Target, a polymerase nucleotidyl transferase domain-containing protein from Bacteroidota: MRRAEVIEQIKDIIRRVAPTAKTILYGSQARNEARVDSDIDLLILLDGEKMTLEEEEAITLPLYELELKTGVSISPIVMLKKLWENRPFKTPFYINVTNEGIVL

Starting nanobody: QLQLVETGGGLVKPGGSLRLSCVVSGFTSGYYLTAWVRQAPGKELEWVSDILSDGRHKYYADSVKGRFTISTDNAKNTLYLQMSSLKPEDTAVYYCARDDARSSVPFAYWGQGTQVTVSS

Computed backbone of the complex, before any changes:
């Protein structure tokens, strides 16, 4: 399965399991530098003040199943939007995702 | 309950090397970001380096890039900071800190810190 098709399926999964989430593609895929064995790096931002393990797994398990089906590595980070926005330091990770990330 | 304990600090001459360790114990689930943060005497906290739980996404402050290396040993729940070419301005208390992915509070967990002193 082509990497672009995998990204479209990721969008479909997230729309189904976390329809209000903001999902940002980052890393080599977002920079158009991905190799055949590169991860698809995702930052998935949820509204609210808390996130249970069950809520996280509802997102990550379908993505893991897609990874198994396609053989394309998918590396999701699920976090609260407020955690992302309220960081005390503007680290290179934060800057890189903000500058080069692609909202899906 | 999550606990972080730093070790490996000490006195070293300029140009020397040290390796800091941060042992993490307690419950951890999901995403986590673990960071080294330092505070020189009379100064604000300064972020030094961090690593995502995947062990691959590593980042460094410009002031330490090329001299410090962050790494993890997940089997031992240990974070490392290998410091080389140390300068007097690296003198600080070094803390490790970790996000709590279950809440909106960044860097909810901190160790007690370890002192690094770079002096002739």
């Amino acid at each position: 399965m082509r990497r672009a098709e995998v990204i479209e399926q990721i969008k479909d999964i997230i729309r189904r399991v976390a329809p209000t989430a903001k999902t940002i593609l980052y890393g080599s895929q977002a920079r158009n530098e991905a190799r055949v064995d590169s991860d698809i790096d995702l930052l998935i931002l949820l509204d609210g003040e808390k996130m249970t393990l069950e809520e996280e797994e509802a997102i990550t398990l379908p993505l893991y199943e897609l990874e198994l089906k396609t053989g394309v590595s998918i590396s999701p980070i699920v976090m609260l939007k407020k955690l992302w926005e309220n960081r005390p330091f503007k680290t290179p990770f934060y800057i890189n995702v903000t500058n080069e990330g692609i909202v899906l | 309950q999550l606990q972080l304990v730093e070790t490996g600090g000490g006195l070293v001459k300029p140009g020397g090397s040290l390796r800091l360790s941060c042992v993490v114990s307690g419950f951890t689930s999901g995403y986590y970001l673990t960071a080294w943060v330092r505070q020189a005497p009379g100064k604000e906290l300064e972020w030094v380096s961090d690593i995502l739980s995947d062990g691959r996404h590593k980042y460094y402050a410009d002031s330490v890039k090329g001299r410090f290396t962050i790494s993890t040993d997940n089997a031992k729940n240990t974070l490392y900071l290998q410091m080389s070419s140390l300068k007097p301005e690296d003198t600080a208390v070094y803390y490790c800190a970790r996000d709590d992915a279950r809440s909106s509070v960044p860097f909810a967990y901190w160790g007690q810190g370890t002192q690094v002193t770079v002096s002739s």

The site combines a hydrophobic surface (target I77, L83, P88, F89, P92 and F93) with several charged residues. The nanobody covers the hydrophobic part with its three CDRs and some framework, while its R56, D99 and R102 form salt bridges with target D39, R87 and E56, respectively. Numbering is sequential along each chain, not an antibody scheme. All structures and binding changes here come from computation, not experiment. Each mutant is compared with the template, meaning the best design so far.

S29F, in CDR1, is expected to enhance affinity and becomes the template. Neither side chain holds a steady target contact, so the effect is probably indirect. Binder L33 gains packing against target F93, and binder D50 engages target T91 and P92, while some framework packing is lost.

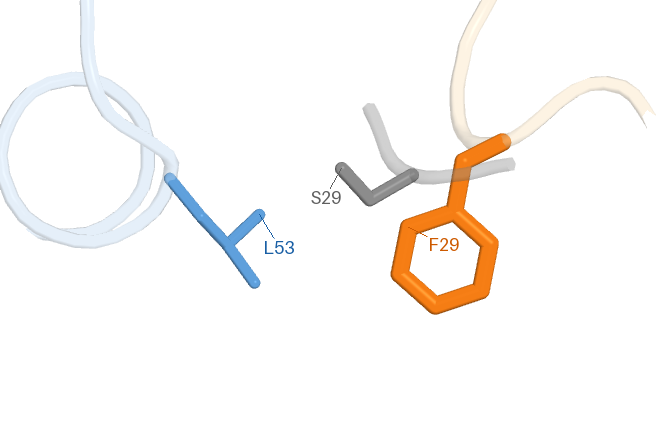
S29F with target L53; the old side chain is gray, the new one orange and the target blue. Dashes in these pictures mark polar contacts in a single prediction; some don't hold up in repeat predictions, and the text doesn't count them.

D50I in CDR2 with F107I in CDR3 is predicted to bind far more weakly, and no reliable complex emerges. In the template, D50 hydrogen-bonds to target T91 and the F93 backbone, and binder F107 rests against that same threonine. Isoleucine cannot supply those hydrogen bonds, although either mutation could contribute.

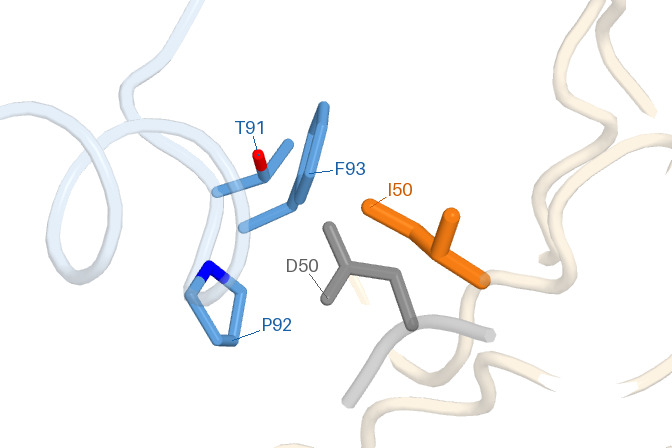
D50I with target T91, P92 and F93.

A108Q, in CDR3, is computed to be unfavorable. Neither residue consistently touches the target. Hydrogen bonds appear elsewhere, but the one between binder D50 and target T91 disappears, which may outweigh them.

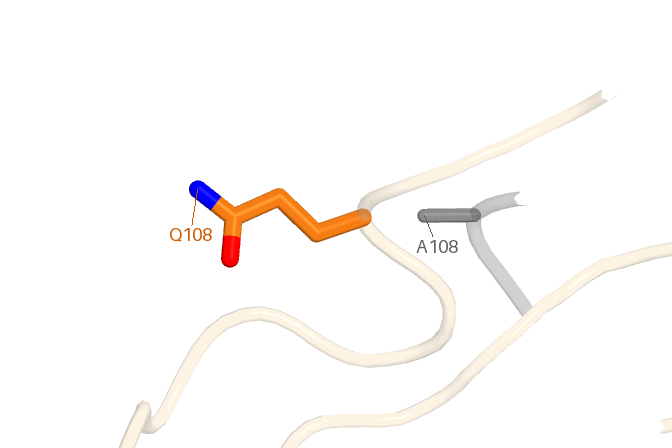
A108Q, with no target residue close enough to draw.

The CDR2 pair D50Y and L52W is expected to reduce affinity sharply. The template's D50 hydrogen-bonds to the target, and its L52 sits against target I77 and F93. Two large aromatics may crowd this area, though there is no trustworthy model of the mutant to check.

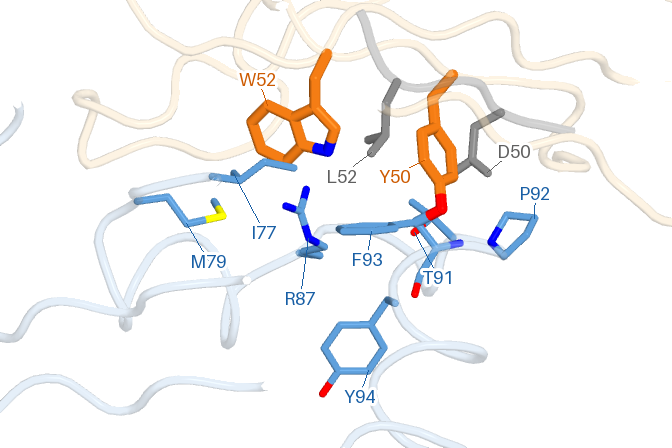
D50Y and L52W with target residues including I77, T91, P92 and F93.

With D54N in CDR2 and A101K in CDR3, the nanobody is predicted to bind more tightly, and both are kept. Position 54 has no steady contact before or after. A101 only grazes the target, whereas the longer, positive lysine forms a salt bridge with target E56, making it the likelier contributor even though binder R102 loses its own bridge there. Binder Y32 also takes over from Y31 against target I77.

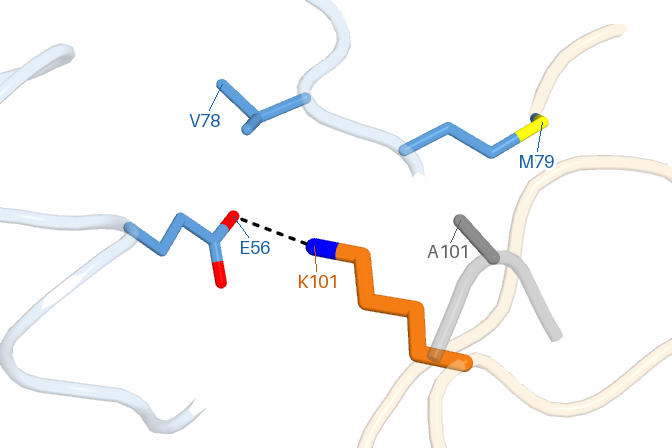
A101K with target E56, V78 and M79.

D50F plus S104M in CDR3 is computed to be strongly unfavorable, leaving the binding geometry uncertain. S104 merely brushes target L83, so suspicion falls mainly on losing the aspartate's hydrogen bonds.

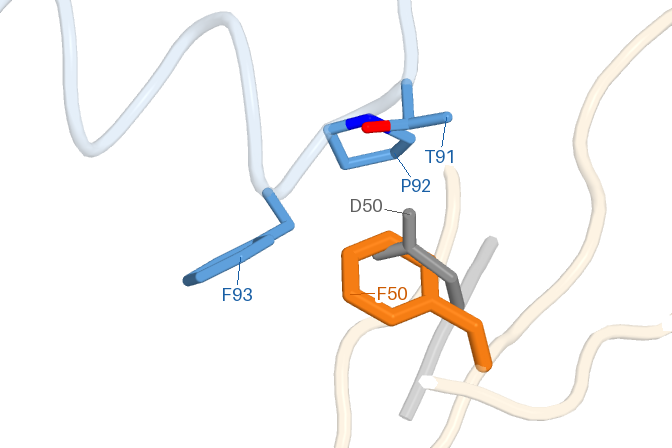
D50F with target T91, P92 and F93.

L33E, in CDR1, leaves predicted affinity about the same and is not kept. Glutamate retains the packing against target F93 and adds a salt bridge to R87 and a hydrogen bond to T91. However, binder Y32 loses its hold on target I77, V78 and M79. That loss, or the cost of stripping water from a charge, may cancel the gains.

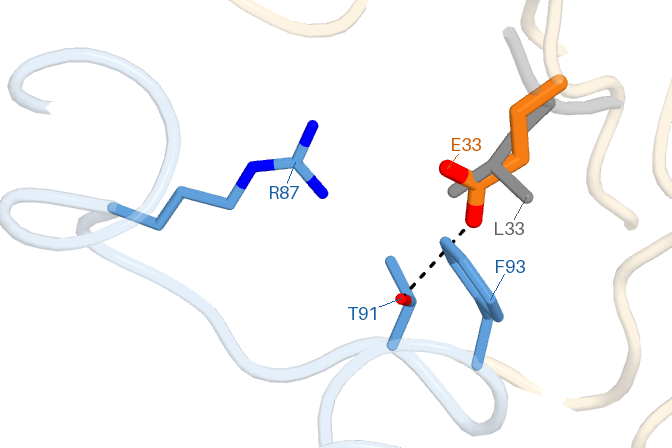
L33E with target R87, T91 and F93.

The mutant carrying L52S and Y59F, both in CDR2, is predicted to bind much more weakly. F59 preserves the tyrosine's packing against target P92, F93 and N96, while the small, polar S52 gives up the leucine's contacts with target Y26, I77 and F93. This points to position 52, without isolating it.

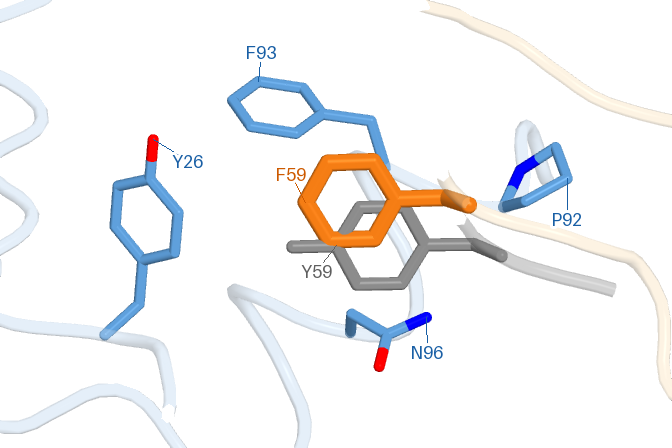
Y59F with target Y26, P92, F93 and N96.

T34S in CDR1 with S53R in CDR2 is computed to be favorable, and both enter the template. Neither position has a stable target contact before or after, so they may act by adjusting the loops. Binder Y32, K101 and R102 gain contacts with target R87, M79 and M51, respectively, although hydrogen bonds to target V78 and S75 are lost.

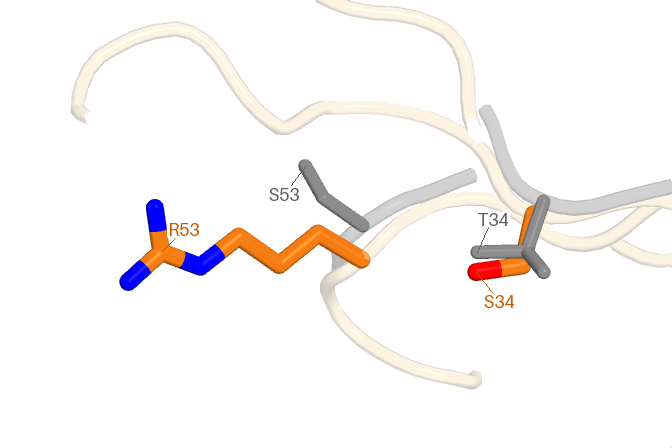
T34S and S53R, with no target residue near enough to show.

Combining D50L with L52W is expected to reduce affinity greatly, and yields no dependable structure. Leucine is close to aspartate in size but cannot replace its hydrogen bonds to target T91 and F93. Tryptophan may also be too bulky where binder L52 meets target Y26, I77 and F93.

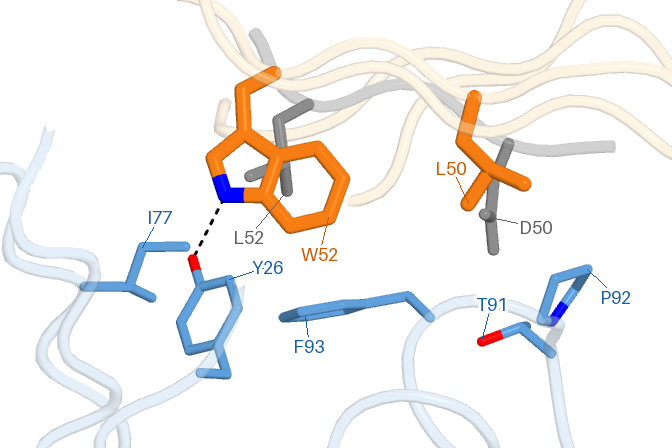
L52W and D50L with target Y26, I77, T91, P92 and F93.

K101I and S104R, in CDR3, are computed to be roughly neutral together, so the template stays. Isoleucine trades the salt bridge with target E56 for packing against M51, while keeping M79. Binder R104 reaches the backbone of target E49 with a hydrogen bond that serine lacks. These gains plausibly offset the lost charge pair.

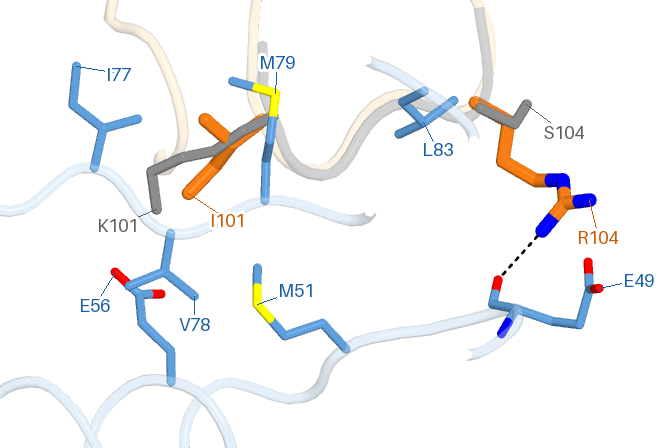
K101I and S104R with target residues including E49, M51, E56 and M79.

H57E in CDR2 with R102D in CDR3 is predicted to bind far more weakly. The template's H57 hydrogen-bonds to target D41, and its R102 pairs with target E56. The mutant cannot be placed reliably, but both mutations would put an acid opposite an acid, so repulsion is a likely cause.

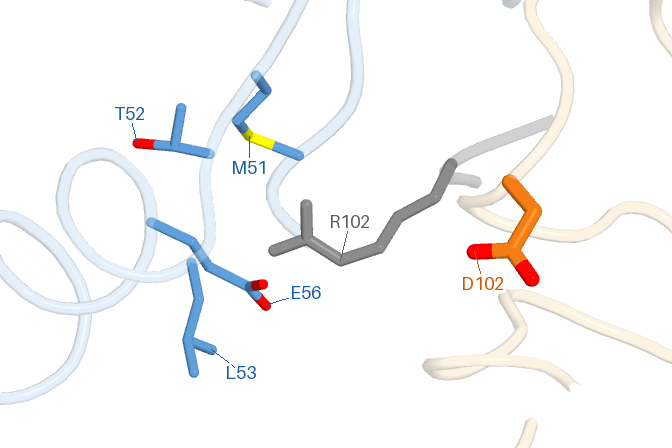
R102D with target M51, T52, L53 and E56.

The CDR3 pair D100N and S103P is computed to be highly unfavorable. Both original residues only skim target L83, and their replacements make little or no contact. Binder P106 and F107 both lose target F89, which suggests that the rigid proline or the missing charge reshapes the loop.

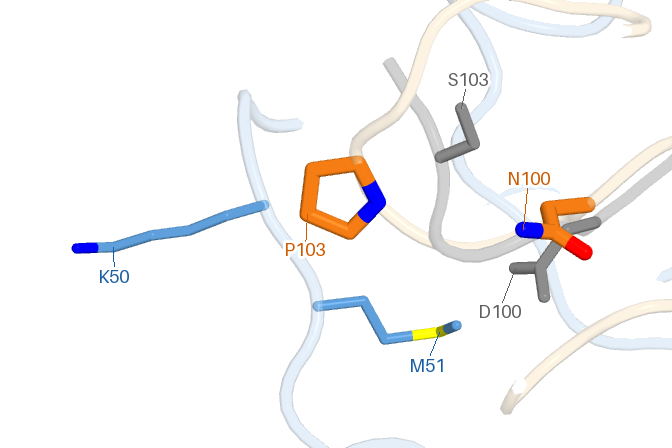
S103P and D100N with target K50 and M51.

Y32W in CDR1 with Y59I in CDR2 is expected to enhance affinity, and both are carried forward. Tryptophan loses the hydrogen bond to target R87 but offers a larger ring to I77, M79 and F93, possibly a better hydrophobic fit. Isoleucine still covers target P92, F93 and N96. Binder R56 also gains a salt bridge with target D41, and the credit cannot be divided between the mutations.

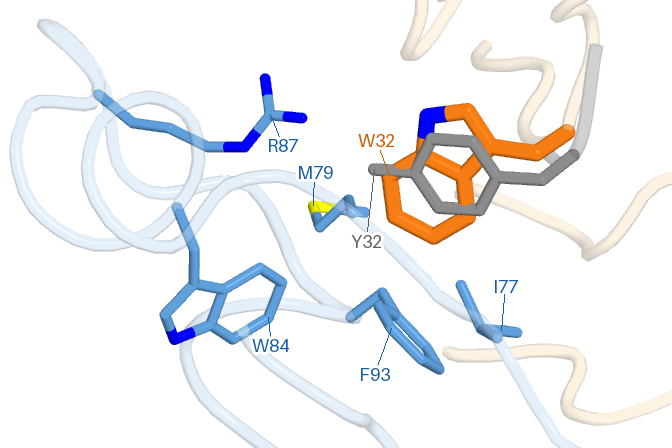
Y32W with target I77, M79, W84, R87 and F93.

With R102K and F107G, binding is predicted to be much weaker. Lysine keeps the charge but reproduces neither the arginine's salt bridge with target E56 nor its hydrogen bond to the M51 backbone. Glycine removes the ring that lies against target F89 and T91. Either loss could matter.

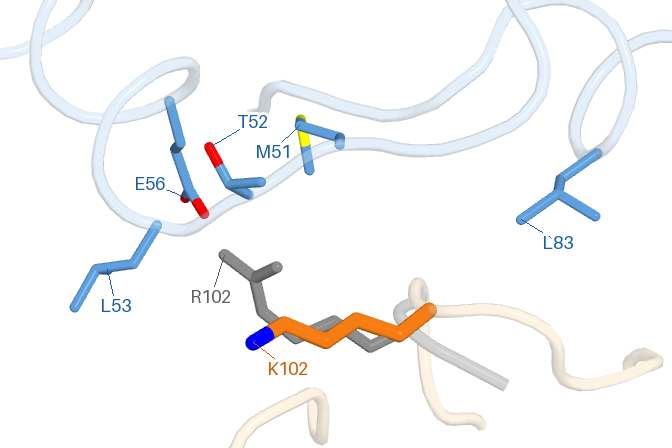
R102K with target M51, T52, L53, E56 and L83.

W32K with H57I is expected to reduce affinity severely, and no convincing bound arrangement is found. Lysine would bring a charge to the hydrophobic patch that tryptophan covers. Isoleucine cannot make the histidine's hydrogen bond to target D41, and may fit less well against Y26 and F93.

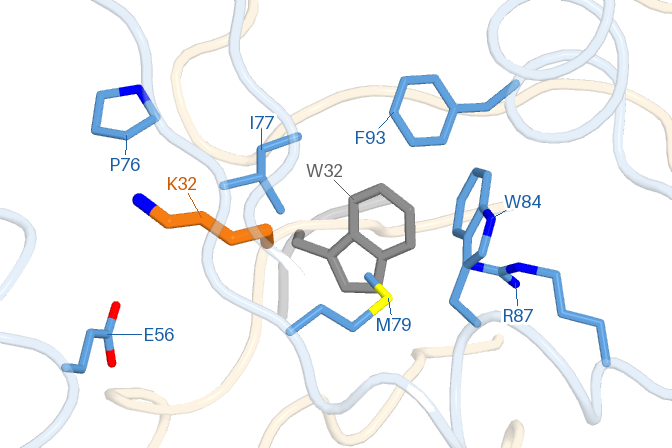
W32K with target residues including I77, M79 and F93.

W32Y with K101Y is computed to be very unfavorable. Y32 holds none of the tryptophan's contacts. Y101 lies against target M79 and R87 but loses the lysine's bonds to E56 and the V78 backbone. Since tyrosine at binder position 32 packs well in earlier templates, the two tyrosines may be competing for the same surface.

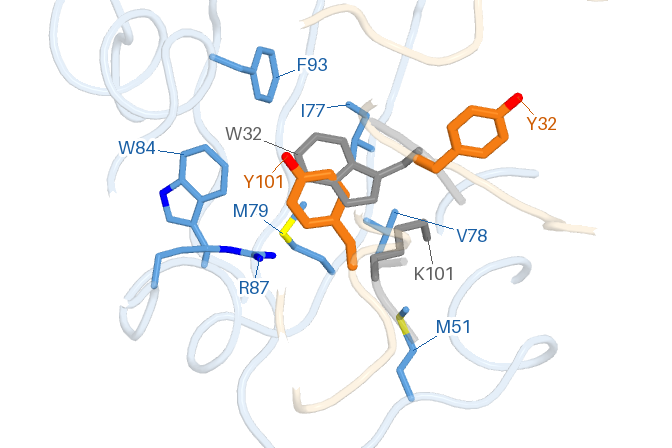
K101Y and W32Y with target residues including I77, V78, M79, R87 and F93.

The best design carries S29F, Y32W, T34S, S53R, D54N, Y59I and A101K. Its interface is modelled with confidence, and it is predicted to bind far more tightly than the starting nanobody.

Final sequence: QLQLVETGGGLVKPGGSLRLSCVVSGFTFGYWLSAWVRQAPGKELEWVSDILRNGRHKIYADSVKGRFTISTDNAKNTLYLQMSSLKPEDTAVYYCARDDKRSSVPFAYWGQGTQVTVSS

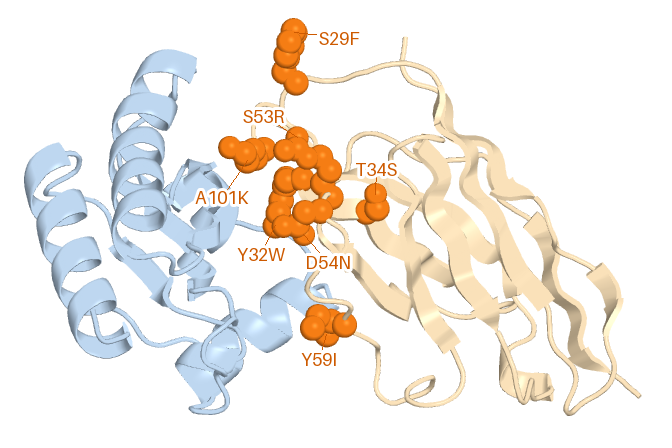
The final complex, with the target pale blue, the binder pale orange and side chains that differ from the start as orange spheres.

The predictions favor hydrophobic coverage of target I77, M79, F89, P92 and F93. On the binder, that means a large aromatic at 32, leucine at 52, a nonpolar side chain such as isoleucine at 59, and phenylalanine at 107. They also favor matched polar partners: binder D50 for target T91 and the F93 backbone, binder R56 and H57 for the target's D39/D41 patch, binder D99 for target R87, and binder K101 and R102 for target E56. Position 101 has some latitude, since isoleucine is tolerated alongside R104.

The clearest thing to avoid is a hydrophobic or aromatic replacement for binder D50. Every such mutant is predicted to bind far more weakly, though each carries a second mutation. With the same caveat, the predictions disfavor acids at binder positions 57 and 102, a charge at 32, much smaller or larger residues at 52, glycine at 107, and changes likely to reshape CDR3. Positions without direct contacts still deserve attention, because mutations there can shift predicted affinity in either direction.